Designing a minibinder against Mycoplasma SsrA-binding protein

The surface that this binder covers lies near the N terminus of SsrA-binding protein from Mycoplasma, where a short loop and a helix display aromatic and aliphatic side chains bordered by arginines.

Target sequence: MRWIWIYQLIRIYLQNNKKQLYKYNVFRSYTAGIVLNSTVVGQILKGSINLSGSYGKIISSEIFLVNFASSKWKLLLNKKEIKQISDLVKKEKYVIIPESLFLKNRKIKVELSLCKYNRNYEKERDKKYKRSRRDKYSEDY

The binder has 79 residues and three helices, and it starts as: SDEEPYDFTLEEKLELAQLILDVLFTGSEEAKRRFLRRFRELMEKHEGGPVSEAEVEREYREIRAMGELGLREARAANQ

Modelled complex:
Amino acid sequence: MRWIWIYQLIRIYLQNNKKQLYKYNVFRSYTAGIVLNSTVVGQILKGSINLSGSYGKIISSEIFLVNFASSKWKLLLNKKEIKQISDLVKKEKYVIIPESLFLKNRKIKVELSLCKYNRNYEKERDKKYKRSRRDKYSEDY
Amino acid sequence: SDEEPYDFTLEEKLELAQLILDVLFTGSEEAKRRFLRRFRELMEKHEGGPVSEAEVEREYREIRAMGELGLREARAANQ
């Protein structure tokens, strides 16, 4: 069937936030459950809220999705996963960014990316600036 | 008709899925233009040459209809 793959992806993947990760290096990904109320589930299905600007935050040895629907939402991860994420965030300054919302077994799930801002992106920009100035001075001669 | 029209990578498919969701959620001409621009780029990349506006619009109608069906089923599964 023509274009069957888009039917399959959209039926499963309610939001894809991957473009917001283009400036990041993703170290590891996790699948989490999320505790939502029926109002927010409806908003997700209508497309009236999205993952843009949201992030994971460690609160009292749990992980919450914050800045989503103007609230915070408990993420469901096992104890080993919470410990791994907490250690990496604390020790290595990783950030937790939601990559997608998807359906599994009739439940909304969140794919979380543990990542860091790509410093090479800044270095490449600075190198272009230095080259441009050097070329200008060369032409002046 | 049973074959995929283009051999898009998984990354390209996920990108198009998000762009078509933006169309379906907003109904805006801006979202449609963003989808069509990227869709045409990818079609031409995989064809190795230009693709007409008529072909892009025809394929858009088909892929959008499939996207609508997928969204309808996602909504039904959560009700």

Structures and outcomes alike are computed rather than measured, with each effect judged by comparing predicted interfaces.

At the start, binder Phe8, in the opening loop, and Ile63, in helix 3, both lie against target Trp3 and Trp5. Binder helix 1 covers target Ile6, Leu9 and Ile10, while binder Glu59 and Glu62 form salt bridges with target Arg2. Each round mutates the working design, meaning the best binder so far. Residues belong to the binder unless marked as the target's.

Round 1. Ala17Leu/Glu73Arg is predicted to be helpful and becomes the working design. In helix 1, Ala17 reaches only target Leu9, whereas leucine also reaches target Ile6, Ile10 and Leu103. In helix 3, Arg73 stays against target Tyr7 and Arg11 but lacks the glutamate's hydrogen bond to the tyrosine. Better filling of a hydrophobic patch is a plausible explanation, although the two mutations are not tested apart.

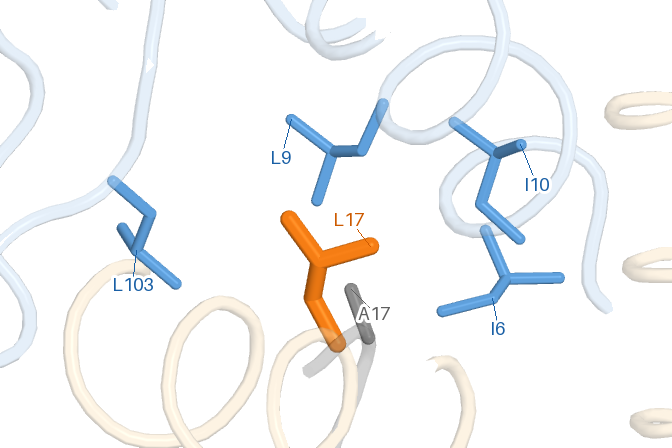
Ala17Leu beside target Ile6, Leu9, Ile10 and Leu103, with the old side chain gray, the new one orange and target residues blue. Here and below, any dashes link polar atoms that lie close in one sampled model; the discussion ignores those that don't recur across predictions.

Round 2. Ile20Leu/Leu69Glu/Gly70Ala is predicted to be very harmful. In the working design, Ile20 of helix 1 touches target Ile6. In helix 3, Leu69 rests on target Tyr7, and Gly70 grazes target Tyr7, Ile10 and Arg11. The variant has no reliable placement, so its contacts are unknown. A carboxylate may be a poor partner for the tyrosine ring, or the altered branching at position 20 may fit badly.

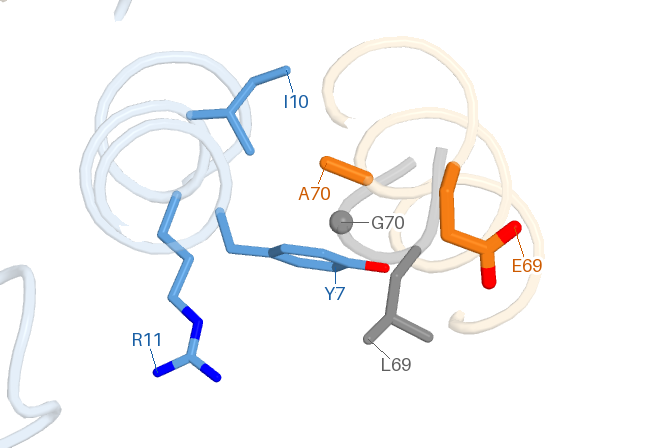
Leu69Glu and Gly70Ala with target Tyr7, Ile10 and Arg11.

Round 3. The prediction for Phe25Glu/Leu69Arg is that it is harmful. Phe25 in helix 1 lies against target Leu14, while glutamate only brushes target Tyr13. Arg69 keeps the contact with target Tyr7. Elsewhere Leu71 gains target Ile10, but Phe8 loses target Trp5, and Leu17 and Ile20 lose target Ile6. The cost may therefore come from looser packing at the center of the interface.

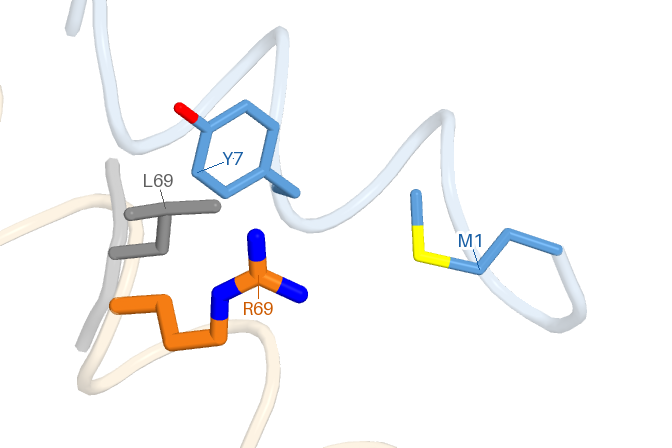
Leu69Arg with target Met1 and Tyr7.

Round 4. Glu62Tyr/Met66Thr/Ala74Ser, all in helix 3, is predicted to be severely harmful. Glu62 pairs with target Arg2, Met66 spans target Met1, Trp3, Ile6 and Tyr7, and Ala74 meets target Leu14. No dependable complex emerges, perhaps because the set removes a salt bridge while making two nonpolar contact residues more polar.

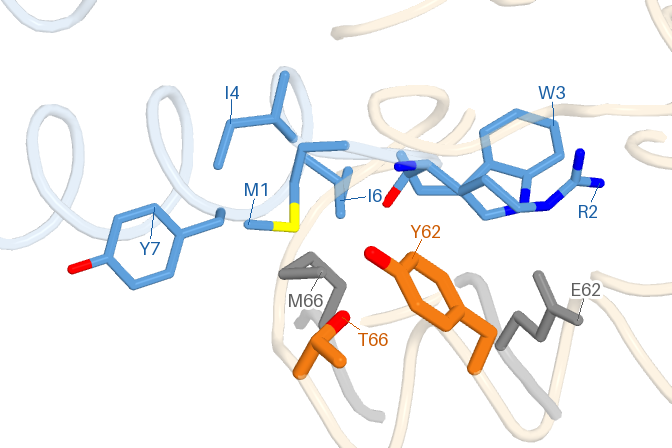
Glu62Tyr and Met66Thr near target Met1, Arg2, Trp3, Ile6 and Tyr7.

Round 5. Two mutations in helix 1, Gln18Ile/Phe25Glu, are predicted to be very harmful. Beforehand, Gln18 touches target Leu103 and Phe25 touches target Leu14. Afterward, the binder's position is uncertain. The pair moves a hydrophobic side chain about two turns along the helix, but the contacts do not reveal why this costs so much.

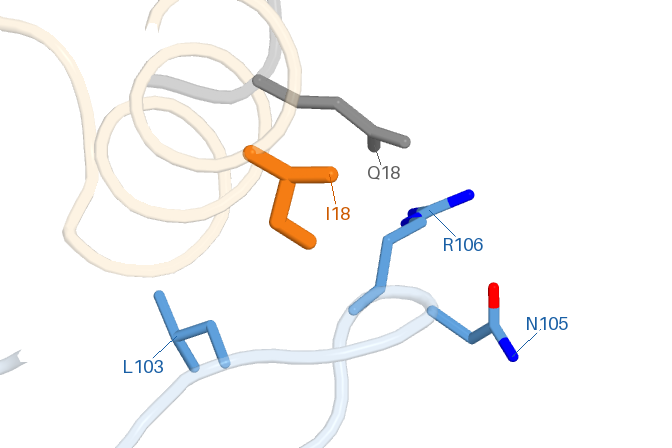
Gln18Ile with target Leu103, Asn105 and Arg106.

Round 6. A strongly harmful effect is predicted for Ile63Leu/Met66Asp. These neighbors on helix 3 share target Trp3 and Ile6, and the variant cannot be placed with confidence. Aspartate is short and costly to bury, so it probably suits this hydrophobic patch poorly, though the new shape at position 63 may contribute.

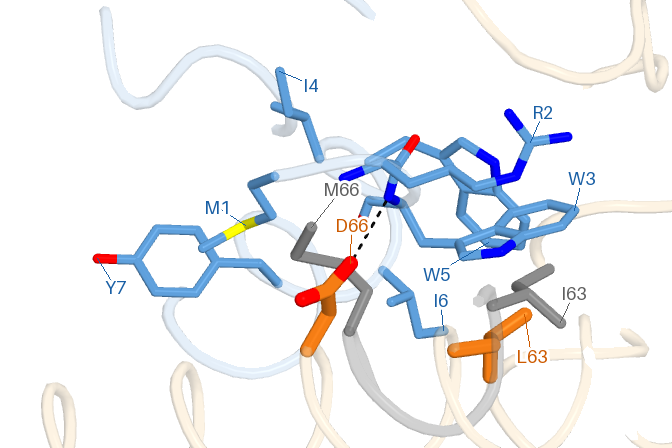
Ile63Leu and Met66Asp with the target stretch from Met1 to Tyr7.

Round 7. Leu14Glu/Leu16Ala/Ala77Ile is predicted to be highly harmful. In helix 1, Leu14 sits against target Leu103 and Ile108, and Leu16 against target Trp5. Ala77, near the end of helix 3, has no lasting contact. Charging one leucine site and shortening the other plausibly strips away nonpolar surface, but there is no trustworthy structure in which to check.

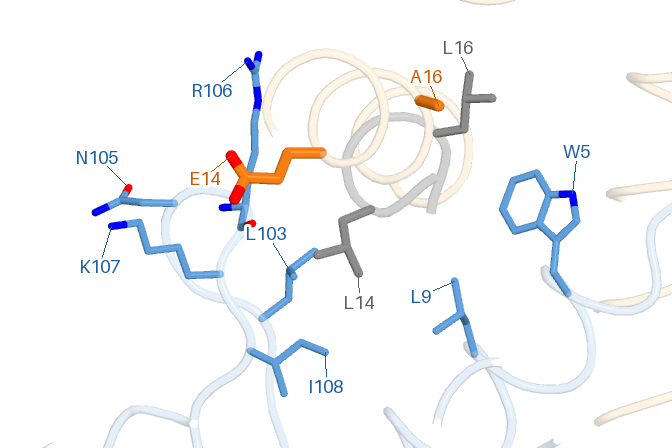
Leu14Glu and Leu16Ala near target Trp5, Leu9, Leu103 and Ile108.

Round 8. Taken together, Glu3Ala/Ile63Val/Gly70Leu is predicted to be very harmful. Glu3 in the opening loop only skims target Arg2, whereas Ile63 contacts target Trp3, Trp5 and Ile6. Gly70 lies close to the target helix around Tyr7 and Ile10, where there may be too little room for leucine. That remains an inference, since the variant finds no convincing position.

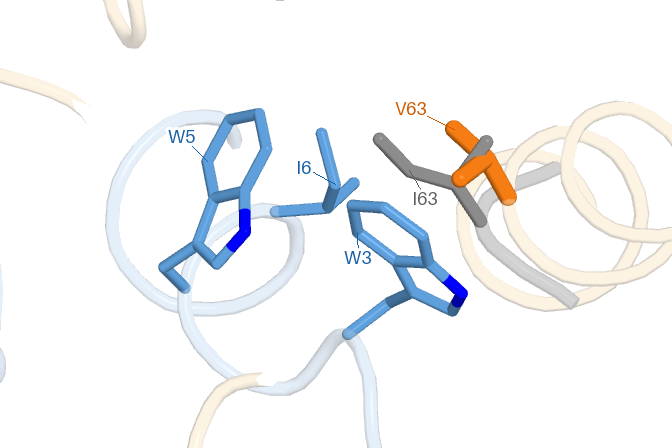
Ile63Val with target Trp3, Trp5 and Ile6.

Round 9. Leu10Asp/Gln18Ile/Phe25Glu is predicted to be helpful, and all three mutations enter the working design. In helix 1, Leu10 touches target Leu36 and Val41, while aspartate keeps the valine and meets target Ser38. Position 18 moves from target Leu103 to target Arg106 and Ile108, Glu25 has no steady partner, and Leu14 shifts to target Asn37 and Val41. This variant differs from that of round 5 only by Leu10Asp, so the aspartate makes the difference in this combination. It may suit the polar start of the target helix at Ser38.

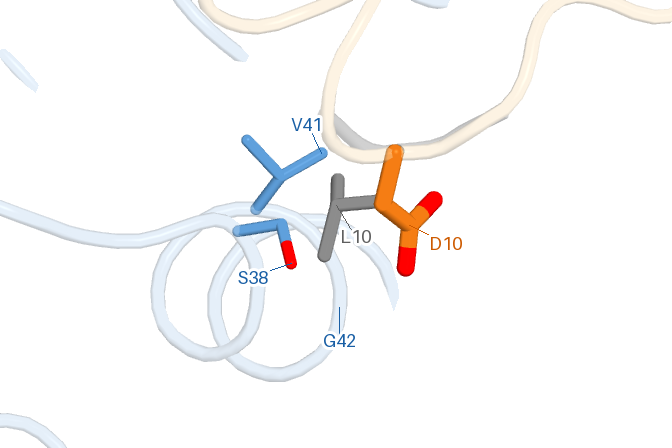
Leu10Asp with target Ser38, Val41 and Gly42.

Round 10. Lys13Leu/Asp22Ile/Met66Tyr is predicted to be severely harmful. In helix 1, Lys13 touches target Trp5 and Val41, and Asp22 lies against target Arg106. Met66 still spans the target's N-terminal patch. The variant yields no reliable complex. A rigid ring may not fit where flexible methionine does, and removing an acid beside an arginine could add to the cost.

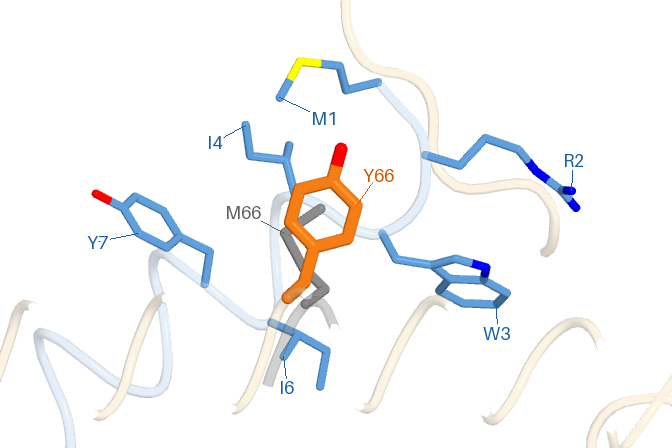
Met66Tyr near target Met1, Trp3, Ile6 and Tyr7.

Round 11. In the opening loop, Glu3Met/Glu4Trp/Phe8Lys is predicted to be very harmful. The two glutamates make only glancing contact with the target's first residues, but Phe8 lies against target Trp3 and Trp5. Loss of this aromatic cluster is a likely reason, although the new contacts cannot be modelled with confidence.

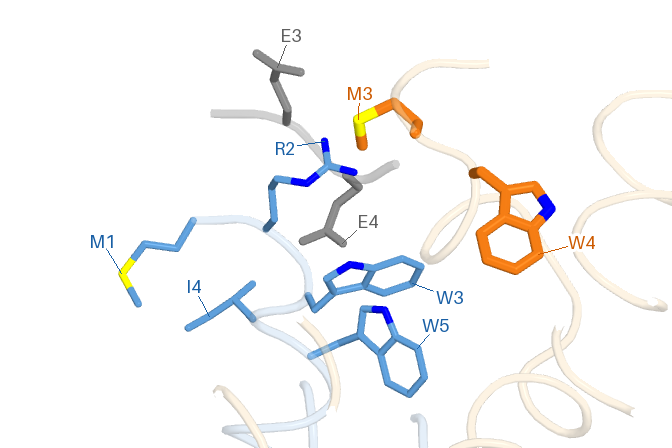
Glu3Met and Glu4Trp with the target stretch from Met1 to Trp5.

Round 12. For Asp2Leu/Leu17Val/Ile63Asn, the predicted effect is strongly harmful. Asp2 in the loop has no regular partner, but Leu17 covers target Ile6, Leu9 and Ile10, and Ile63 covers target Trp3, Trp5 and Ile6. Valine has less reach and asparagine brings a polar amide, so weaker hydrophobic packing may explain why the binder's placement becomes uncertain.

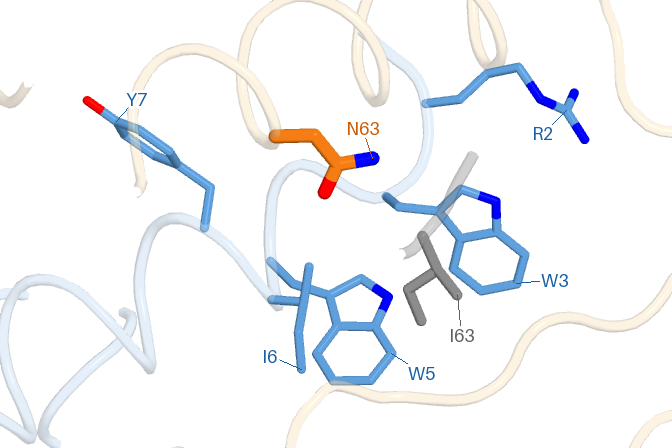
Ile63Asn near target Trp3, Trp5 and Ile6.

Round 13. Lys13Trp/Glu62Asp/Asn78Ser is predicted to be highly harmful. It puts a bulky ring where lysine meets target Trp5 and Val41, and shortens the acid that pairs with target Arg2. At the end of helix 3, it also replaces the asparagine that hydrogen bonds to the backbone of target Leu14. With no dependable structure for the variant, any of these could be responsible.

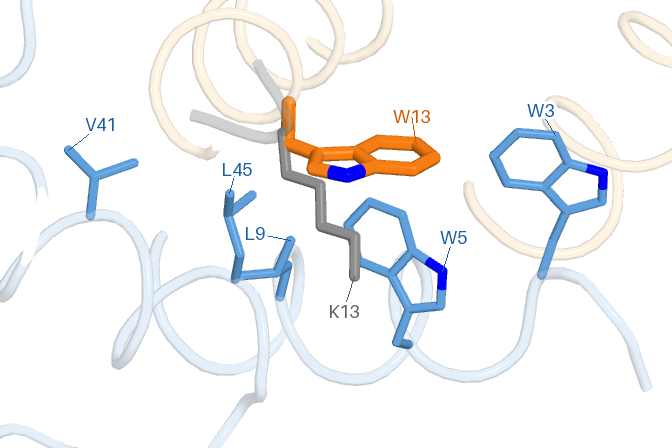
Lys13Trp near target Trp5, Leu9, Val41 and Leu45.

Round 14. Leu69Arg/Gly70Ala is predicted to be helpful and is carried forward. Arg69 stays on target Tyr7, and the methyl group of Ala70 turns a marginal approach into packing against target Tyr7 and Ile10. Meanwhile Leu14 loses target Val41, and Arg73 loses target Arg11. Filling a small gap may explain the gain. Both mutations appear in harmful sets, in rounds 2 and 3, so a set's outcome need not apply to each member.

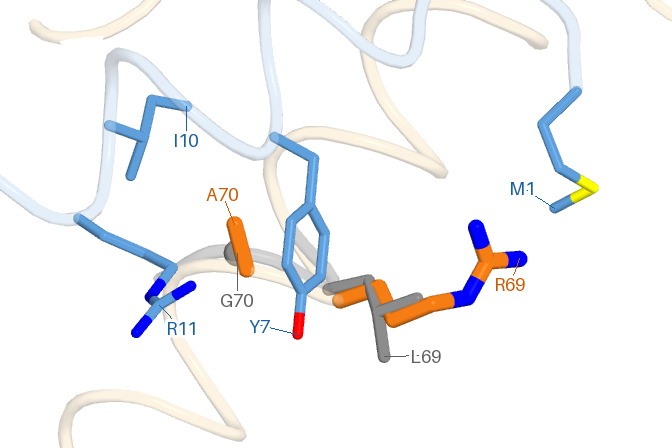
Leu69Arg and Gly70Ala with target Met1, Tyr7, Ile10 and Arg11.

Round 15. The pair Asp10Gln/Lys13Trp is predicted to be very harmful. Both original residues touch target Val41, with Asp10 also on target Ser38 and Lys13 on target Trp5. As in round 13, a variant carrying tryptophan at position 13 cannot be placed reliably. This suggests crowding, though losing the aspartate may matter too.

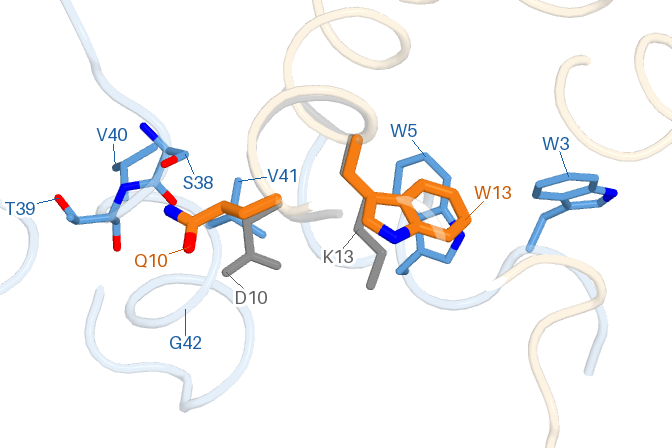
Asp10Gln and Lys13Trp near target Trp5, Ser38 and Val41.

Round 16. A harmful effect is predicted for Phe8Leu/Glu62Asp. Leu8 keeps target Trp5 but loses target Trp3, and Asp62 merely grazes target Arg2 and Trp3 where glutamate makes a salt bridge to the arginine. Both substitutions preserve general character, yet each seems to lack the reach of the original.

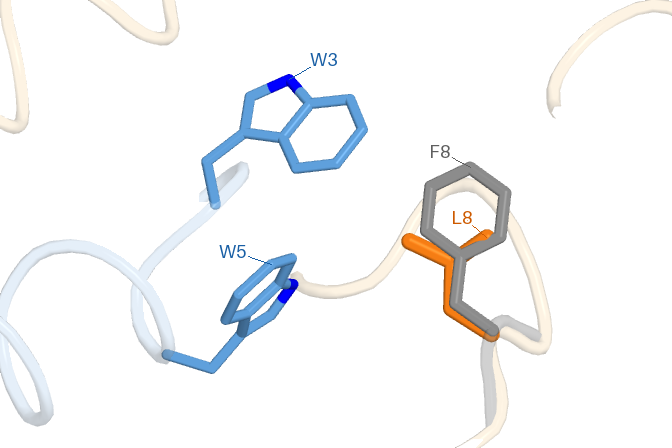
Phe8Leu with target Trp3 and Trp5.

Round 17. Phe39Leu/Glu47Lys/Ile63Val is predicted to be helpful and joins the working design. In helix 2, Leu39 keeps the contact with target Trp3, and position 47 has no steady target contact in either form. Val63 touches target Trp3 and Ile6, as isoleucine does. Leu14 trades target Asn37 for target Val41, while Tyr6 and Glu59 lose packing against target Trp3. These contacts do not explain the gain, but they show that valine can serve at position 63.

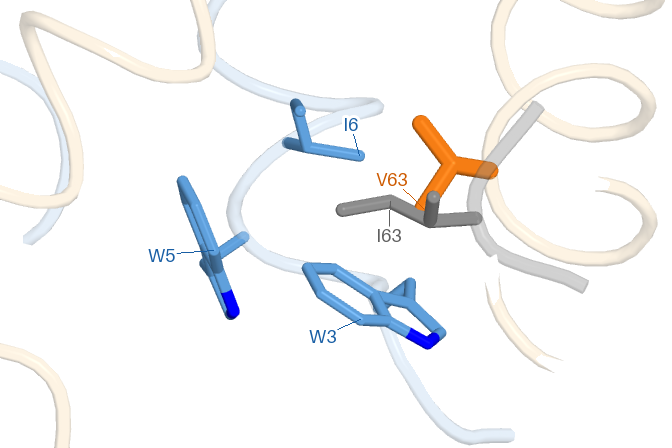
Ile63Val beside target Trp3, Trp5 and Ile6.

The best design overall combines rounds 1, 9, 14 and 17. It is predicted to be far better than the start, and its interface is modelled with confidence.

Final sequence: SDEEPYDFTDEEKLELLILILDVLETGSEEAKRRFLRRLRELMEKHKGGPVSEAEVEREYREVRAMGERALRRARAANQ

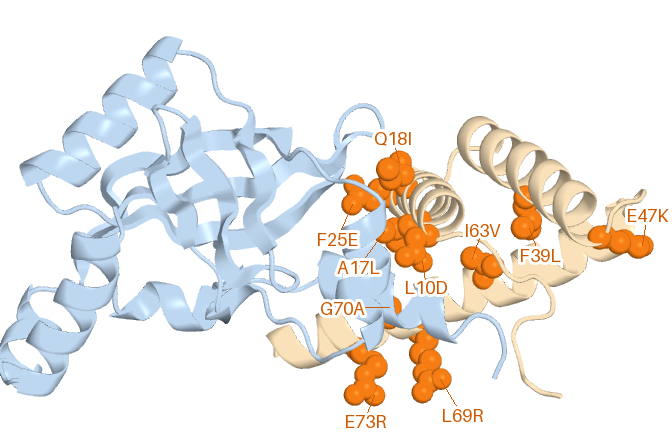
The whole final complex, with the target pale blue, the binder pale orange and side chains that differ from the start as orange spheres.

What the predictions favor on this target is hydrophobic cover for its N-terminal loop and helix. Around target Trp3 and Trp5, that means aromatic Phe8 with aliphatic residues at positions 16, 39 and 63. Along target Ile6, Tyr7, Leu9 and Ile10, it means Leu17, Ile20, Leu21, flexible Met66 and small Ala70.

At the rim, the favored side chains are mostly polar: Asp10 by target Ser38, slender Lys13 between target Trp5 and Val41, and Arg69 and Arg73 on target Tyr7. A glutamate suits target Arg2, whose salt bridge in the final model is with Glu59. The predictions disfavor sets that shorten or charge the leucines at 14, 16 and 17, put a polar residue at 63, add a bulky one at 13 or 70, or replace Phe8, Glu62 or Met66. Because these mutations come in groups, each warning is provisional for any single position.